The target is an acyltransferase from Alphaproteobacteria.

Target sequence: MRGKLLFFLGAFANGSGSKIVFGRGLRMINSKALKLGERVNFGVMARLECYGQNDAPETLISIGSGTSFGDYCHIGSTTGVKIGRNVLGGSNILIVDHNHGSPSSDLKNKISLEPRNRPLSSKGPITINDNVWIGDNCVILSGVEIGEGAIIAANSVVTSDVAPFELFIKR

Starting nanobody, numbered sequentially along the chain like the target: QVQLQESGGGLVQPGGSLRLSCAASGDVSSILLMGWYRQSPGKQRELVATIILFGGNEHVYSVKGRFTISRENAKNAWYLQMNSLKPEDTGVYYCHALTKSNEESWGQGTQVTVSS

Computed backbone of the complex, before any changes:
């Protein structure tokens, strides 16, 4: 019974199930590209932001049933973020499949661009499979697939694939 | 620092059961993750089961339904109950802990041998 009536701004979410719970301060961009399963929960100040062209039906963020995240979590998608069922995330997690420009030699040709005006780039979509645990303060970057049952230790930066049931620690 | 010591391994016939114990000492209040791994000959160490302390709750993962991880009231020990054992379960079983500061601790391992 507890938590059944903590449904704040979750009525705005494009939830396909029941009992989706968000804390206060939810920010969404392009909710038409967001697909949520049943019993999905986020803490306060969640950001679910879809940055694709959306005149046509397209899912840019999908989150499977039973998945829960803590406070201050941010998911940003340009190419796709797929999160499976029963994923357990802590607080302060950043999942982004893009960034503003590459800090490579190409930066010489773009020196006049302010950071906010640089085009978005991505190494591809992110897939987080079922039953993954993600500790507090983790960052998951573009092109990563995290295998079923993997454990991402707190304060990790995930830049490459993680095998199923692997404990990943990268500082 | 956390120190871990396993016990309970041994020889068992197929279909039998064993219960492994892990005793923890040192900075035990810093432990967030308590678990069991195993290593079969010629293979890499793999997760068997784990308990994760998060949000004031215990979250249990077990890779095989025949294996159950549990924790005692003292919170300085956890167990792996292994039922319906098969020859493929033969290997060295390690208890494992991960602390709030992401420090891993491992036991020295206990041998489990399943053979007729």
């Amino acid at each position: 019974m507890r938590g059944k009536l903590l449904f704040f701004l979750g009525a705005f979410a494009n939830g396909s199930g029941s009992k989706i719970v968000f804390g206060r301060g939810l920010r969404m961009i392009n909710s038409k590209a967001l697909k949520l399963g049943e019993r999905v929960n986020f803490g306060v100040m969640a950001r679910l932001e879809c940055y694709g062209q959306n005149d046509a039906p397209e899912t840019l963020i999908s989150i499977g049933s039973g998945t829960s995240f803590g406070d201050y979590c941010h998911i940003g998608s340009t190419t796709g973020v797929k999160i499976g069922r029963n994923v357990l995330g802590g607080s302060n997690i950043l999942i982004v499949d893009h960034n503003h420009g590459s800090p490579s030699s190409d930066l010489k040709n773009k020196i006049s661009l302010e950071p906010r005006n640089r085009p978005l780039s991505s190494k591809g979509p992110i897939t987080i499979n079922d039953n993954v645990w993600i500790g507090d303060n983790c960052v998951i970057l573009s092109g990563v697939e995290i295998g079923e049952g993997a454990i991402i230790a707190a304060n990790s930066v995930v830049t490459s694939d993680v095998a199923p049931f692997e404990l990943f620690i990268k500082r | 620092q956390v120190q871990l010591q396993e016990s309970g391994g041994g020889l068992v016939q197929p279909g039998g059961s064993l219960r492994l114990s892990c005793a923890a000492s040192g900075d035990v209040s810093s432990i967030l993750l308590m678990g069991w791994y195993r290593q079969s000959p010629g293979k890499q160490r793999e997760l068997v089961a784990t308990i994760i302390l998060f949000g004031g709750n215990e979250h249990v993962y077990s890779v095989k339904g025949r294996f159950t991880i549990s924790r005692e009231n003292a919170k300085n020990a956890w167990y792996l109950q292994m039922n319906s054992l098969k020859p493929e379960d033969t290997g060295v079983y390690y208890c494992h802990a991960l602390t709030k500061s992401n420090e891993e601790s491992w036991g020295q391992g206990t041998q489990v041998t399943v053979s007729s």

The structures and binding effects described here may be plausible, but all are computed and none is measured.

The first candidate combines F54P and H59P in CDR2, where Phe54 rests on the target's Leu88 and Gly90, and His59 also meets Leu88. With the starting sequence as the baseline, the pair lowers predicted affinity and is dropped. No reliable pose emerges. Proline removes the aromatic rings and constrains the backbone, so either lost packing or a distorted loop could be responsible, and the two changes cannot be separated.

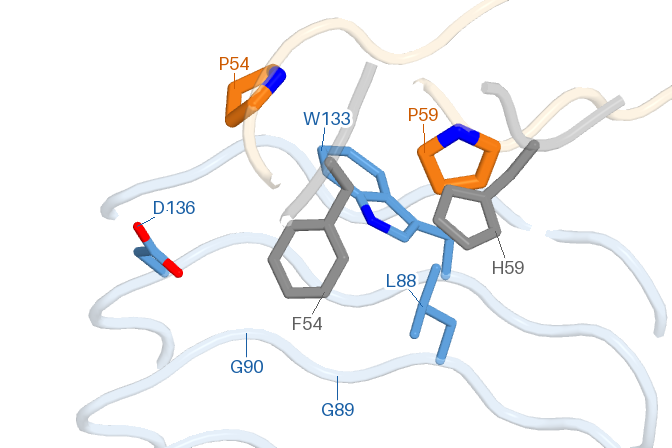
F54P and H59P near target Leu88, Gly90 and Trp133, with old side chains in gray, new ones in orange and target residues in blue. Only one of the repeated predictions is pictured each time, with dashes for its possible hydrogen bonds; a bond that most other predictions lack is treated as absent in the text.

Next is L33E in CDR1, whose leucine packs against the target's Ile151. After this change, the binder is expected to lose affinity relative to the parent sequence, which is still the starting one. The glutamate has no dependable placement. A carboxylate is costly to strip of water, and an isoleucine offers it nothing in return.

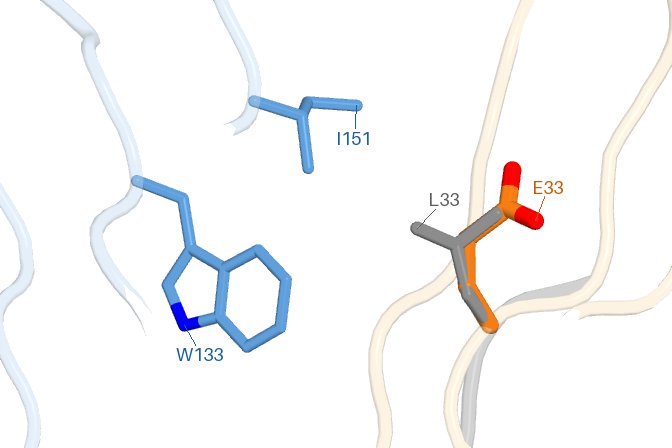
L33E laid onto the parent's pose, beside target Trp133 and Ile151.

L33R, I52V, F54I and E103I come together. Leu33 touches the target's Ile151, Ile52 its Trp133, and Phe54 its Leu88 and Gly90, while Glu103 has no steady partner. The set makes predicted binding weaker and is discarded. The pose is uncertain, and although a charge at position 33 is again a suspect, no single change can be blamed.

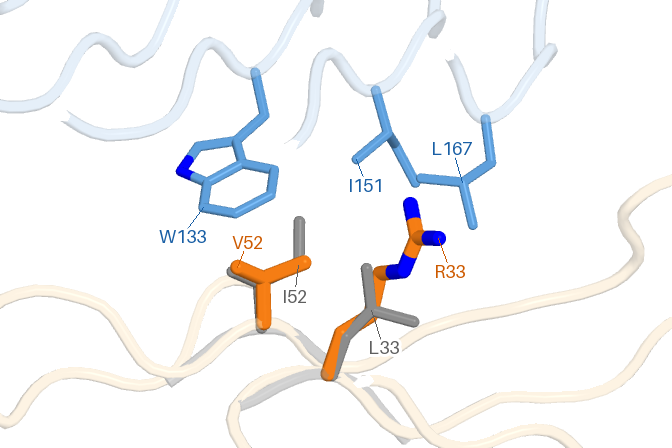
L33R and I52V laid onto the parent's pose, with target Trp133, Ile151 and Leu167.

In CDR3, N102D alters an asparagine that hydrogen-bonds to the backbone of the target's Ala154 and leans on Ile169. Relative to the parent sequence, the candidate is modelled as a poorer binder and is set aside. It finds no convincing pose. Aspartate has nearly the same shape but cannot donate a hydrogen bond from its side chain, which would matter if the partner is a backbone carbonyl.

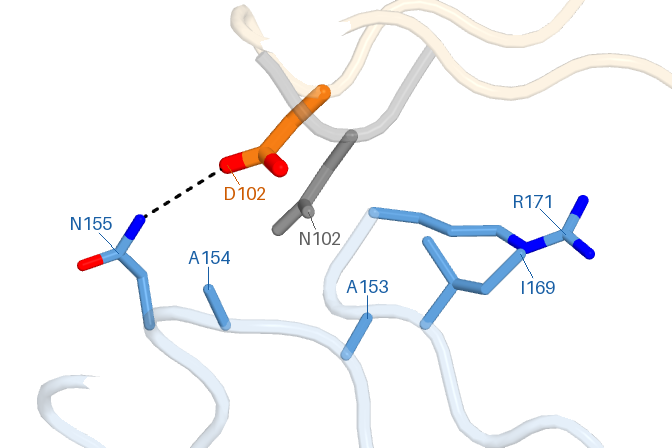
N102D with target Ala153, Ala154, Asn155, Ile169 and Arg171.

T50L enlarges a CDR2 residue that only grazes the target's Ile151. The prediction is that it impairs binding, so threonine stays. The complex is too uncertain to show new contacts. Leucine suits an isoleucine chemically, but there may be no room for it here.

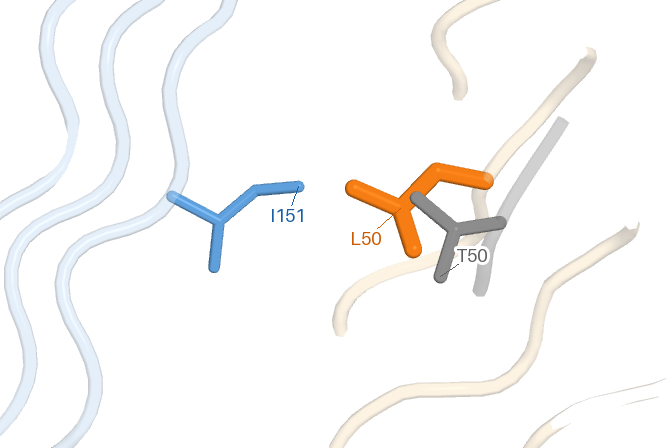
T50L beside target Ile151.

G55R puts a long side chain on a CDR2 glycine that has no steady contact. Against the parent sequence, it raises predicted affinity, and this candidate becomes the new parent. The arginine brushes the target's Ser68, Phe69, Gly70, Gly89 and Gly90. Glycine-rich loops leave their backbone accessible, which probably suits a flexible side chain tipped with hydrogen-bond donors, though the contacts are light.

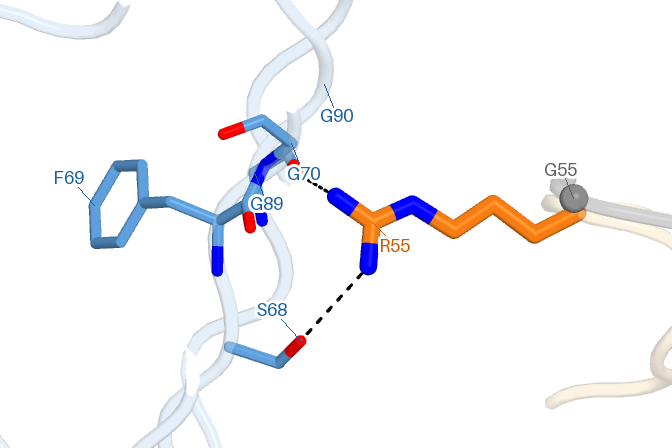
G55R with target Ser68, Phe69, Gly70, Gly89 and Gly90.

E104Q changes a CDR3 glutamate lying against the target's Leu167 and Ile169. With it, the binder shows a computed gain in affinity over the parent sequence, and the change is carried forward. Glutamine touches the same residues, so the likely benefit is keeping the shape while removing a charge from beside hydrophobic side chains.

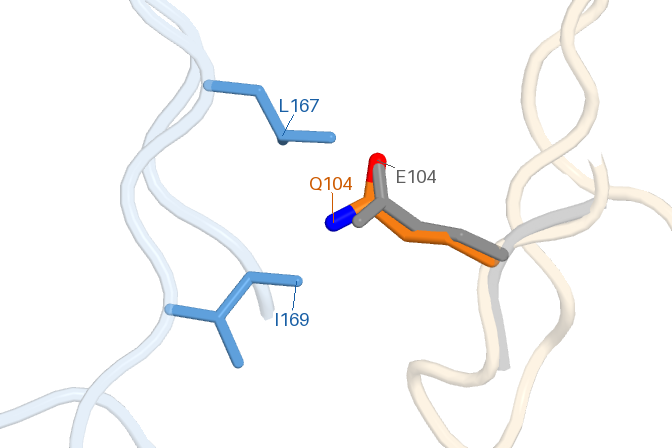
E104Q with target Leu167 and Ile169.

R55N shortens the arginine, which in the current parent skims the target's Phe69, Gly70, Asp71, Gly89 and Ser91. This makes modelled binding weaker, and arginine is retained. Asparagine, like the original glycine, makes no steady contact. Polarity alone seems insufficient, and the position probably needs arginine's reach, its charge or both.

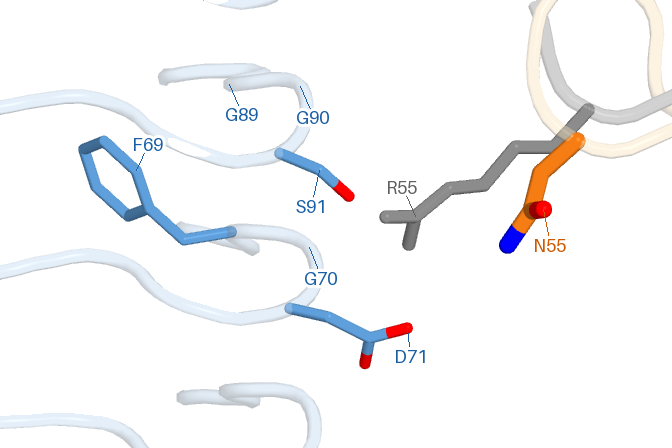
R55N with target Phe69, Gly70, Asp71, Gly89, Gly90 and Ser91.

F54L replaces the ring that now covers the target's Leu88, Gly89, Gly90 and Trp133. The result is predicted to be an equivalent binder, so the parent sequence is unchanged. Leucine holds on to Leu88 and Gly90. Elsewhere, the binder's Arg55 settles onto the target's Gly70, while its Leu47 leaves the target's Phe165. The aromatic ring appears dispensable.

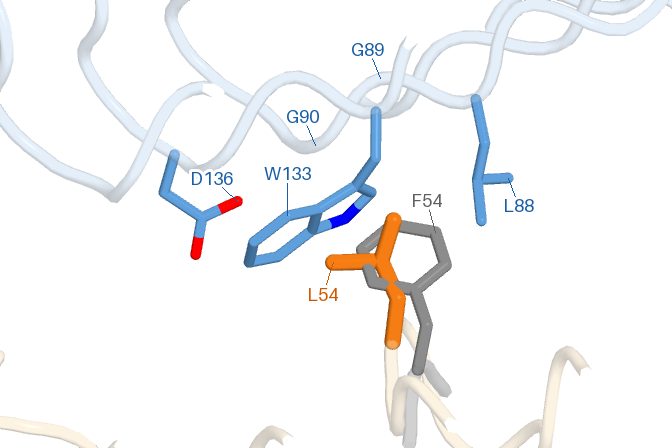
F54L with target Leu88, Gly89, Gly90, Trp133 and Asp136.

Q104I substitutes a hydrophobic residue for the glutamine on the target's Leu167 and Ile169. By prediction it impairs binding severely, and it is rejected. No trustworthy pose remains. Hydrophobic neighbors evidently do not guarantee that a hydrophobic replacement will fit. Isoleucine branches close to the backbone and lacks a polar tip, whereas both glutamate and glutamine can lay a slender stem on the target and leave their ends in water.

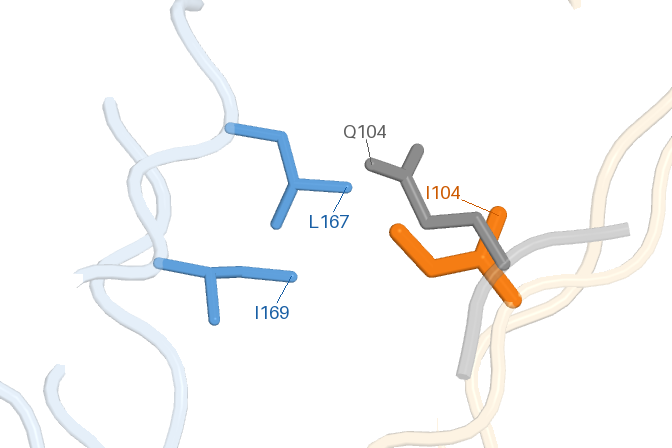
Q104I with target Leu167 and Ile169.

The next candidate carries L53I, F54G and E58M in CDR2, with T99D in CDR3. Of the old residues, only Phe54 has steady contacts, with the target's Leu88, Gly89, Gly90 and Trp133. Taking the parent sequence as the baseline, the combination raises predicted affinity, and all four changes are adopted.

Met58 now packs on the target's Leu88, Asn131 and Trp133, while Ile53, Gly54 and Asp99 have no steady partners. The pose also shifts. The binder's Val60 picks up the target's Gly149 and Phe165, and its Ser62 joins in on Phe165. In exchange, the binder's His59, Tyr61 and Val63 release the target's Leu88, Asn131 and Phe165, respectively. Methionine may be taking over the hydrophobic patch that phenylalanine vacates, but this candidate alone cannot apportion the credit.

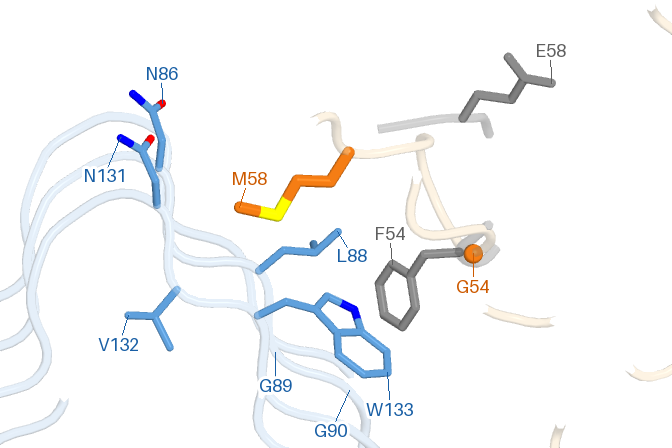
F54G and E58M with target Leu88, Gly89, Gly90, Asn131 and Trp133.

M58A trims that methionine back from the target's Leu88, Asn131 and Trp133. After the change, the binder shows a predicted loss in affinity, so Met58 stays. Alanine only just reaches Leu88, and the binder's Leu33 trades the target's Trp133 for Leu167. This supports a real role for methionine's long, pliable side chain in covering the patch.

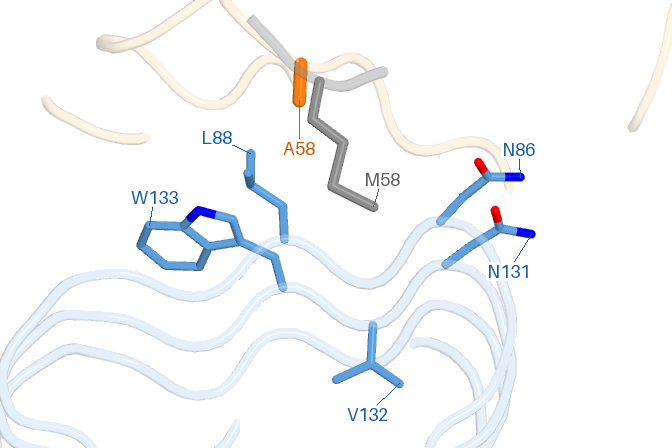
M58A with target Asn86, Leu88, Asn131, Val132 and Trp133.

S101G removes a CDR3 side chain that has no lasting contact with the target. It makes computed binding essentially no different, and the parent sequence stands. Glycine makes no contact either, as fits a position off the binding surface.

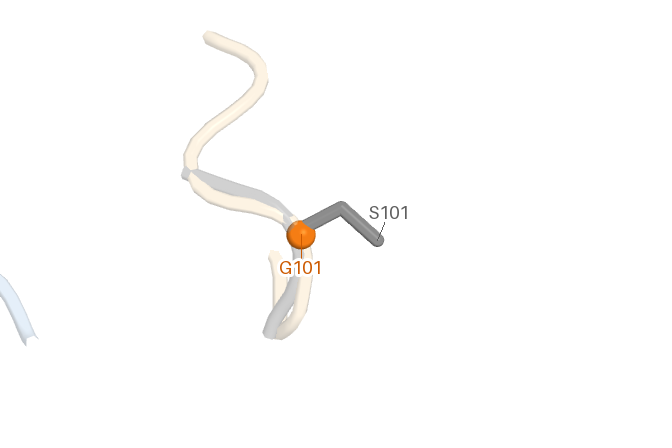
S101G, with no target residue close enough to draw.

S101G is then paired with N57I in CDR2, where the asparagine also lacks a steady partner. Relative to the parent sequence, the pair gives a better predicted binder, and both changes are kept. Neither new residue engages the target, although the binder's Arg55 gains packing on the target's Gly70 and its Leu33 loses Trp133. Since S101G alone is neutral, N57I seems to be needed, by itself or with the glycine. It may influence the shape of CDR2, but the contacts do not explain the gain.

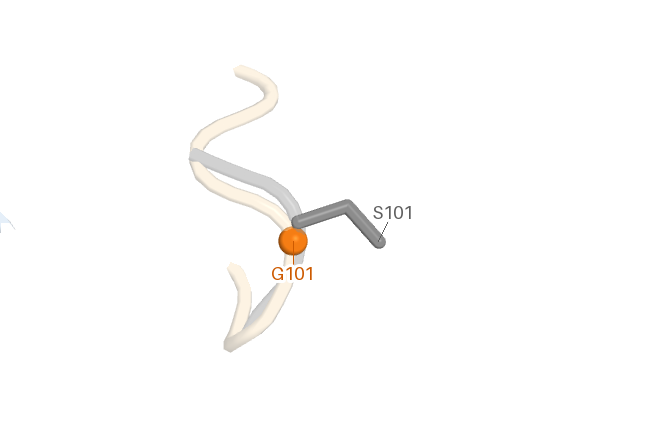
S101G in the paired candidate, with no target residue near enough to draw.

L33H changes the leucine now seated on the target's Ile151 and Leu167. It is expected to impair binding greatly and is not kept. There is no credible pose for the histidine. Together with the glutamate result, this suggests that the aliphatic patch wants an aliphatic partner, and that a rigid polar ring is a poor substitute even without a full charge.

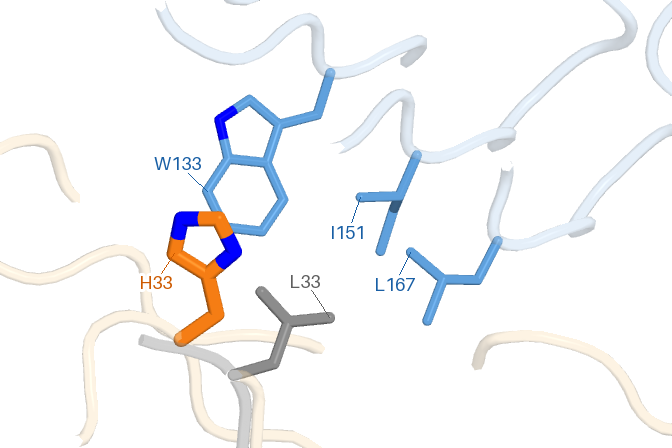
L33H with target Trp133, Ile151 and Leu167.

I52L moves a branch in the CDR2 side chain that touches the target's Trp133 and Ile151. Compared with the parent sequence, it lowers modelled affinity, and isoleucine remains. Leucine keeps Trp133 but loses Ile151, and the pose shifts. The binder's Leu33 and Thr50 move onto the target's Trp133, and its Met58 reaches Gly149. However, the binder's Leu32 leaves Trp133, and its Arg55 loses both a hydrogen bond to the target's Ser68 and its packing on Gly70. Isoleucine's exact shape probably helps set the register for its neighbors.

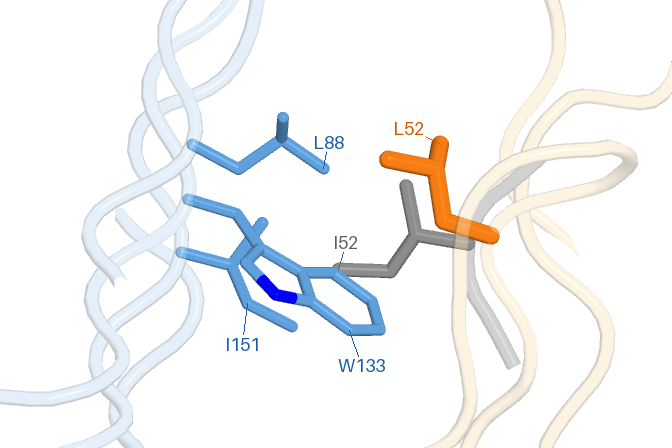
I52L with target Leu88, Trp133 and Ile151.

R55Y, M58Y, L98W and Q104L are made together. Arg55 hydrogen-bonds to the target's Ser68 and Gly89 backbone while lying on Phe69 and Gly70, and Met58 covers the target's Leu88, Asn131 and Trp133. Leu98 lightly touches the target's Ala153, Leu167 and Ile169, and Gln104 rests on Ile169. After these changes, the binder shows a large predicted loss in affinity, and none is carried forward. No reliable pose is found. Bulky rings may crowd the interface, and arginine's hydrogen bonding and glutamine's polar tip are given up, but the effects cannot be disentangled.

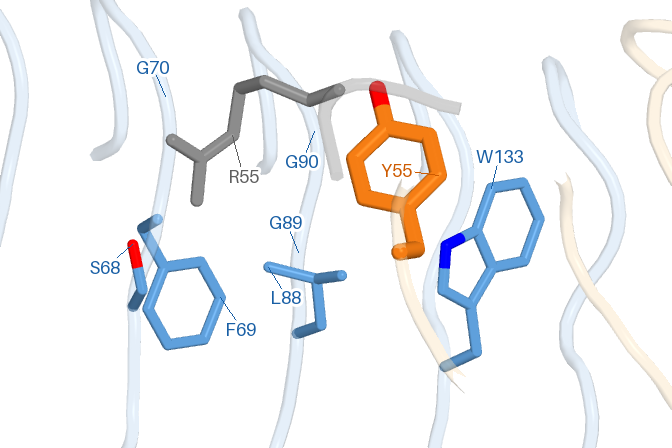
R55Y laid onto the parent's pose, with target Ser68, Phe69, Gly70, Gly89 and Gly90.

L32V shortens a CDR1 leucine that packs on the target's Trp133. It leaves predicted binding about the same, so the parent sequence keeps leucine. Valine makes no steady contact, which suggests that this particular touch on the tryptophan contributes little.

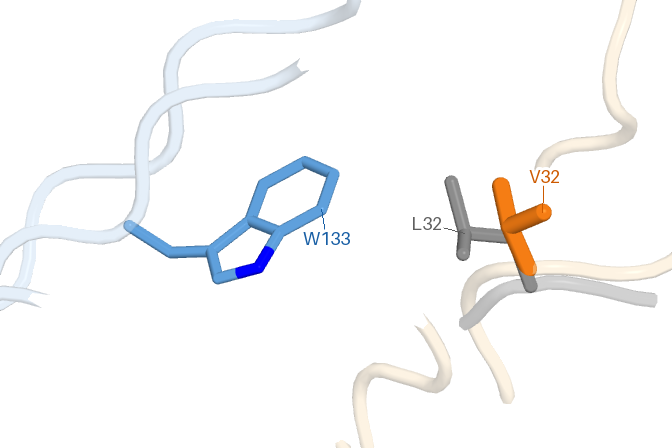
L32V beside target Trp133.

The best design carries L53I, F54G, G55R, N57I, E58M, T99D, S101G and E104Q. It has a confidently modelled interface and is predicted to bind far better than the starting nanobody.

Final sequence: QVQLQESGGGLVQPGGSLRLSCAASGDVSSILLMGWYRQSPGKQRELVATIIIGRGIMHVYSVKGRFTISRENAKNAWYLQMNSLKPEDTGVYYCHALDKGNEQSWGQGTQVTVSS

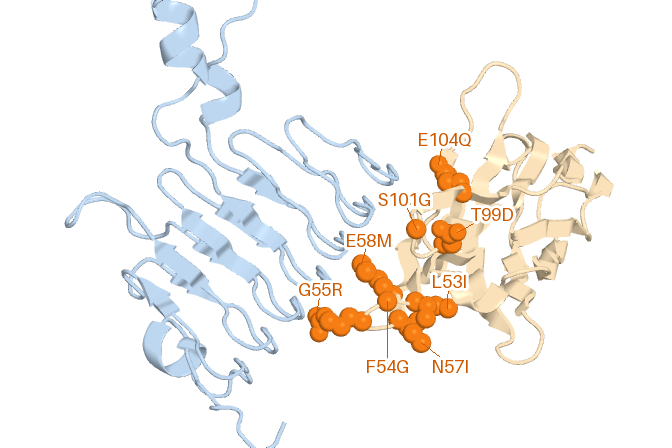
The final complex, with the target in pale blue, the binder in pale orange and side chains that differ from the start as orange spheres.

On this loop-built surface, the predictions favor closely fitted, nonpolar side chains over the target's Leu88, Trp133, Ile151 and Leu167. In the binder, that means leucine at 33, isoleucine at 52 and a long, flexible methionine at 58. Polar positions flank these: arginine at 55 to reach the target's Ser68 and Gly89 backbone, a neutral asparagine at 102 for the Ala154 backbone, and an unbranched, uncharged glutamine at 104 against Ile169. The framework also takes part, with the binder's Leu47, Val60 and Ser62 on the target's Phe165 and its Lys64 in a salt bridge with the target's Glu148, although no candidate tests these directly.

The predictions leave some freedom at binder positions 32, 54 and 101. They disfavor charged or polar residues at 33, an acid at 102 or 104, isoleucine at 104, leucine at 50 or 52, and short side chains at 55 or 58. The paired prolines in CDR2 and the set of bulky aromatics also fare poorly, with the caveat that each is tested only as a group.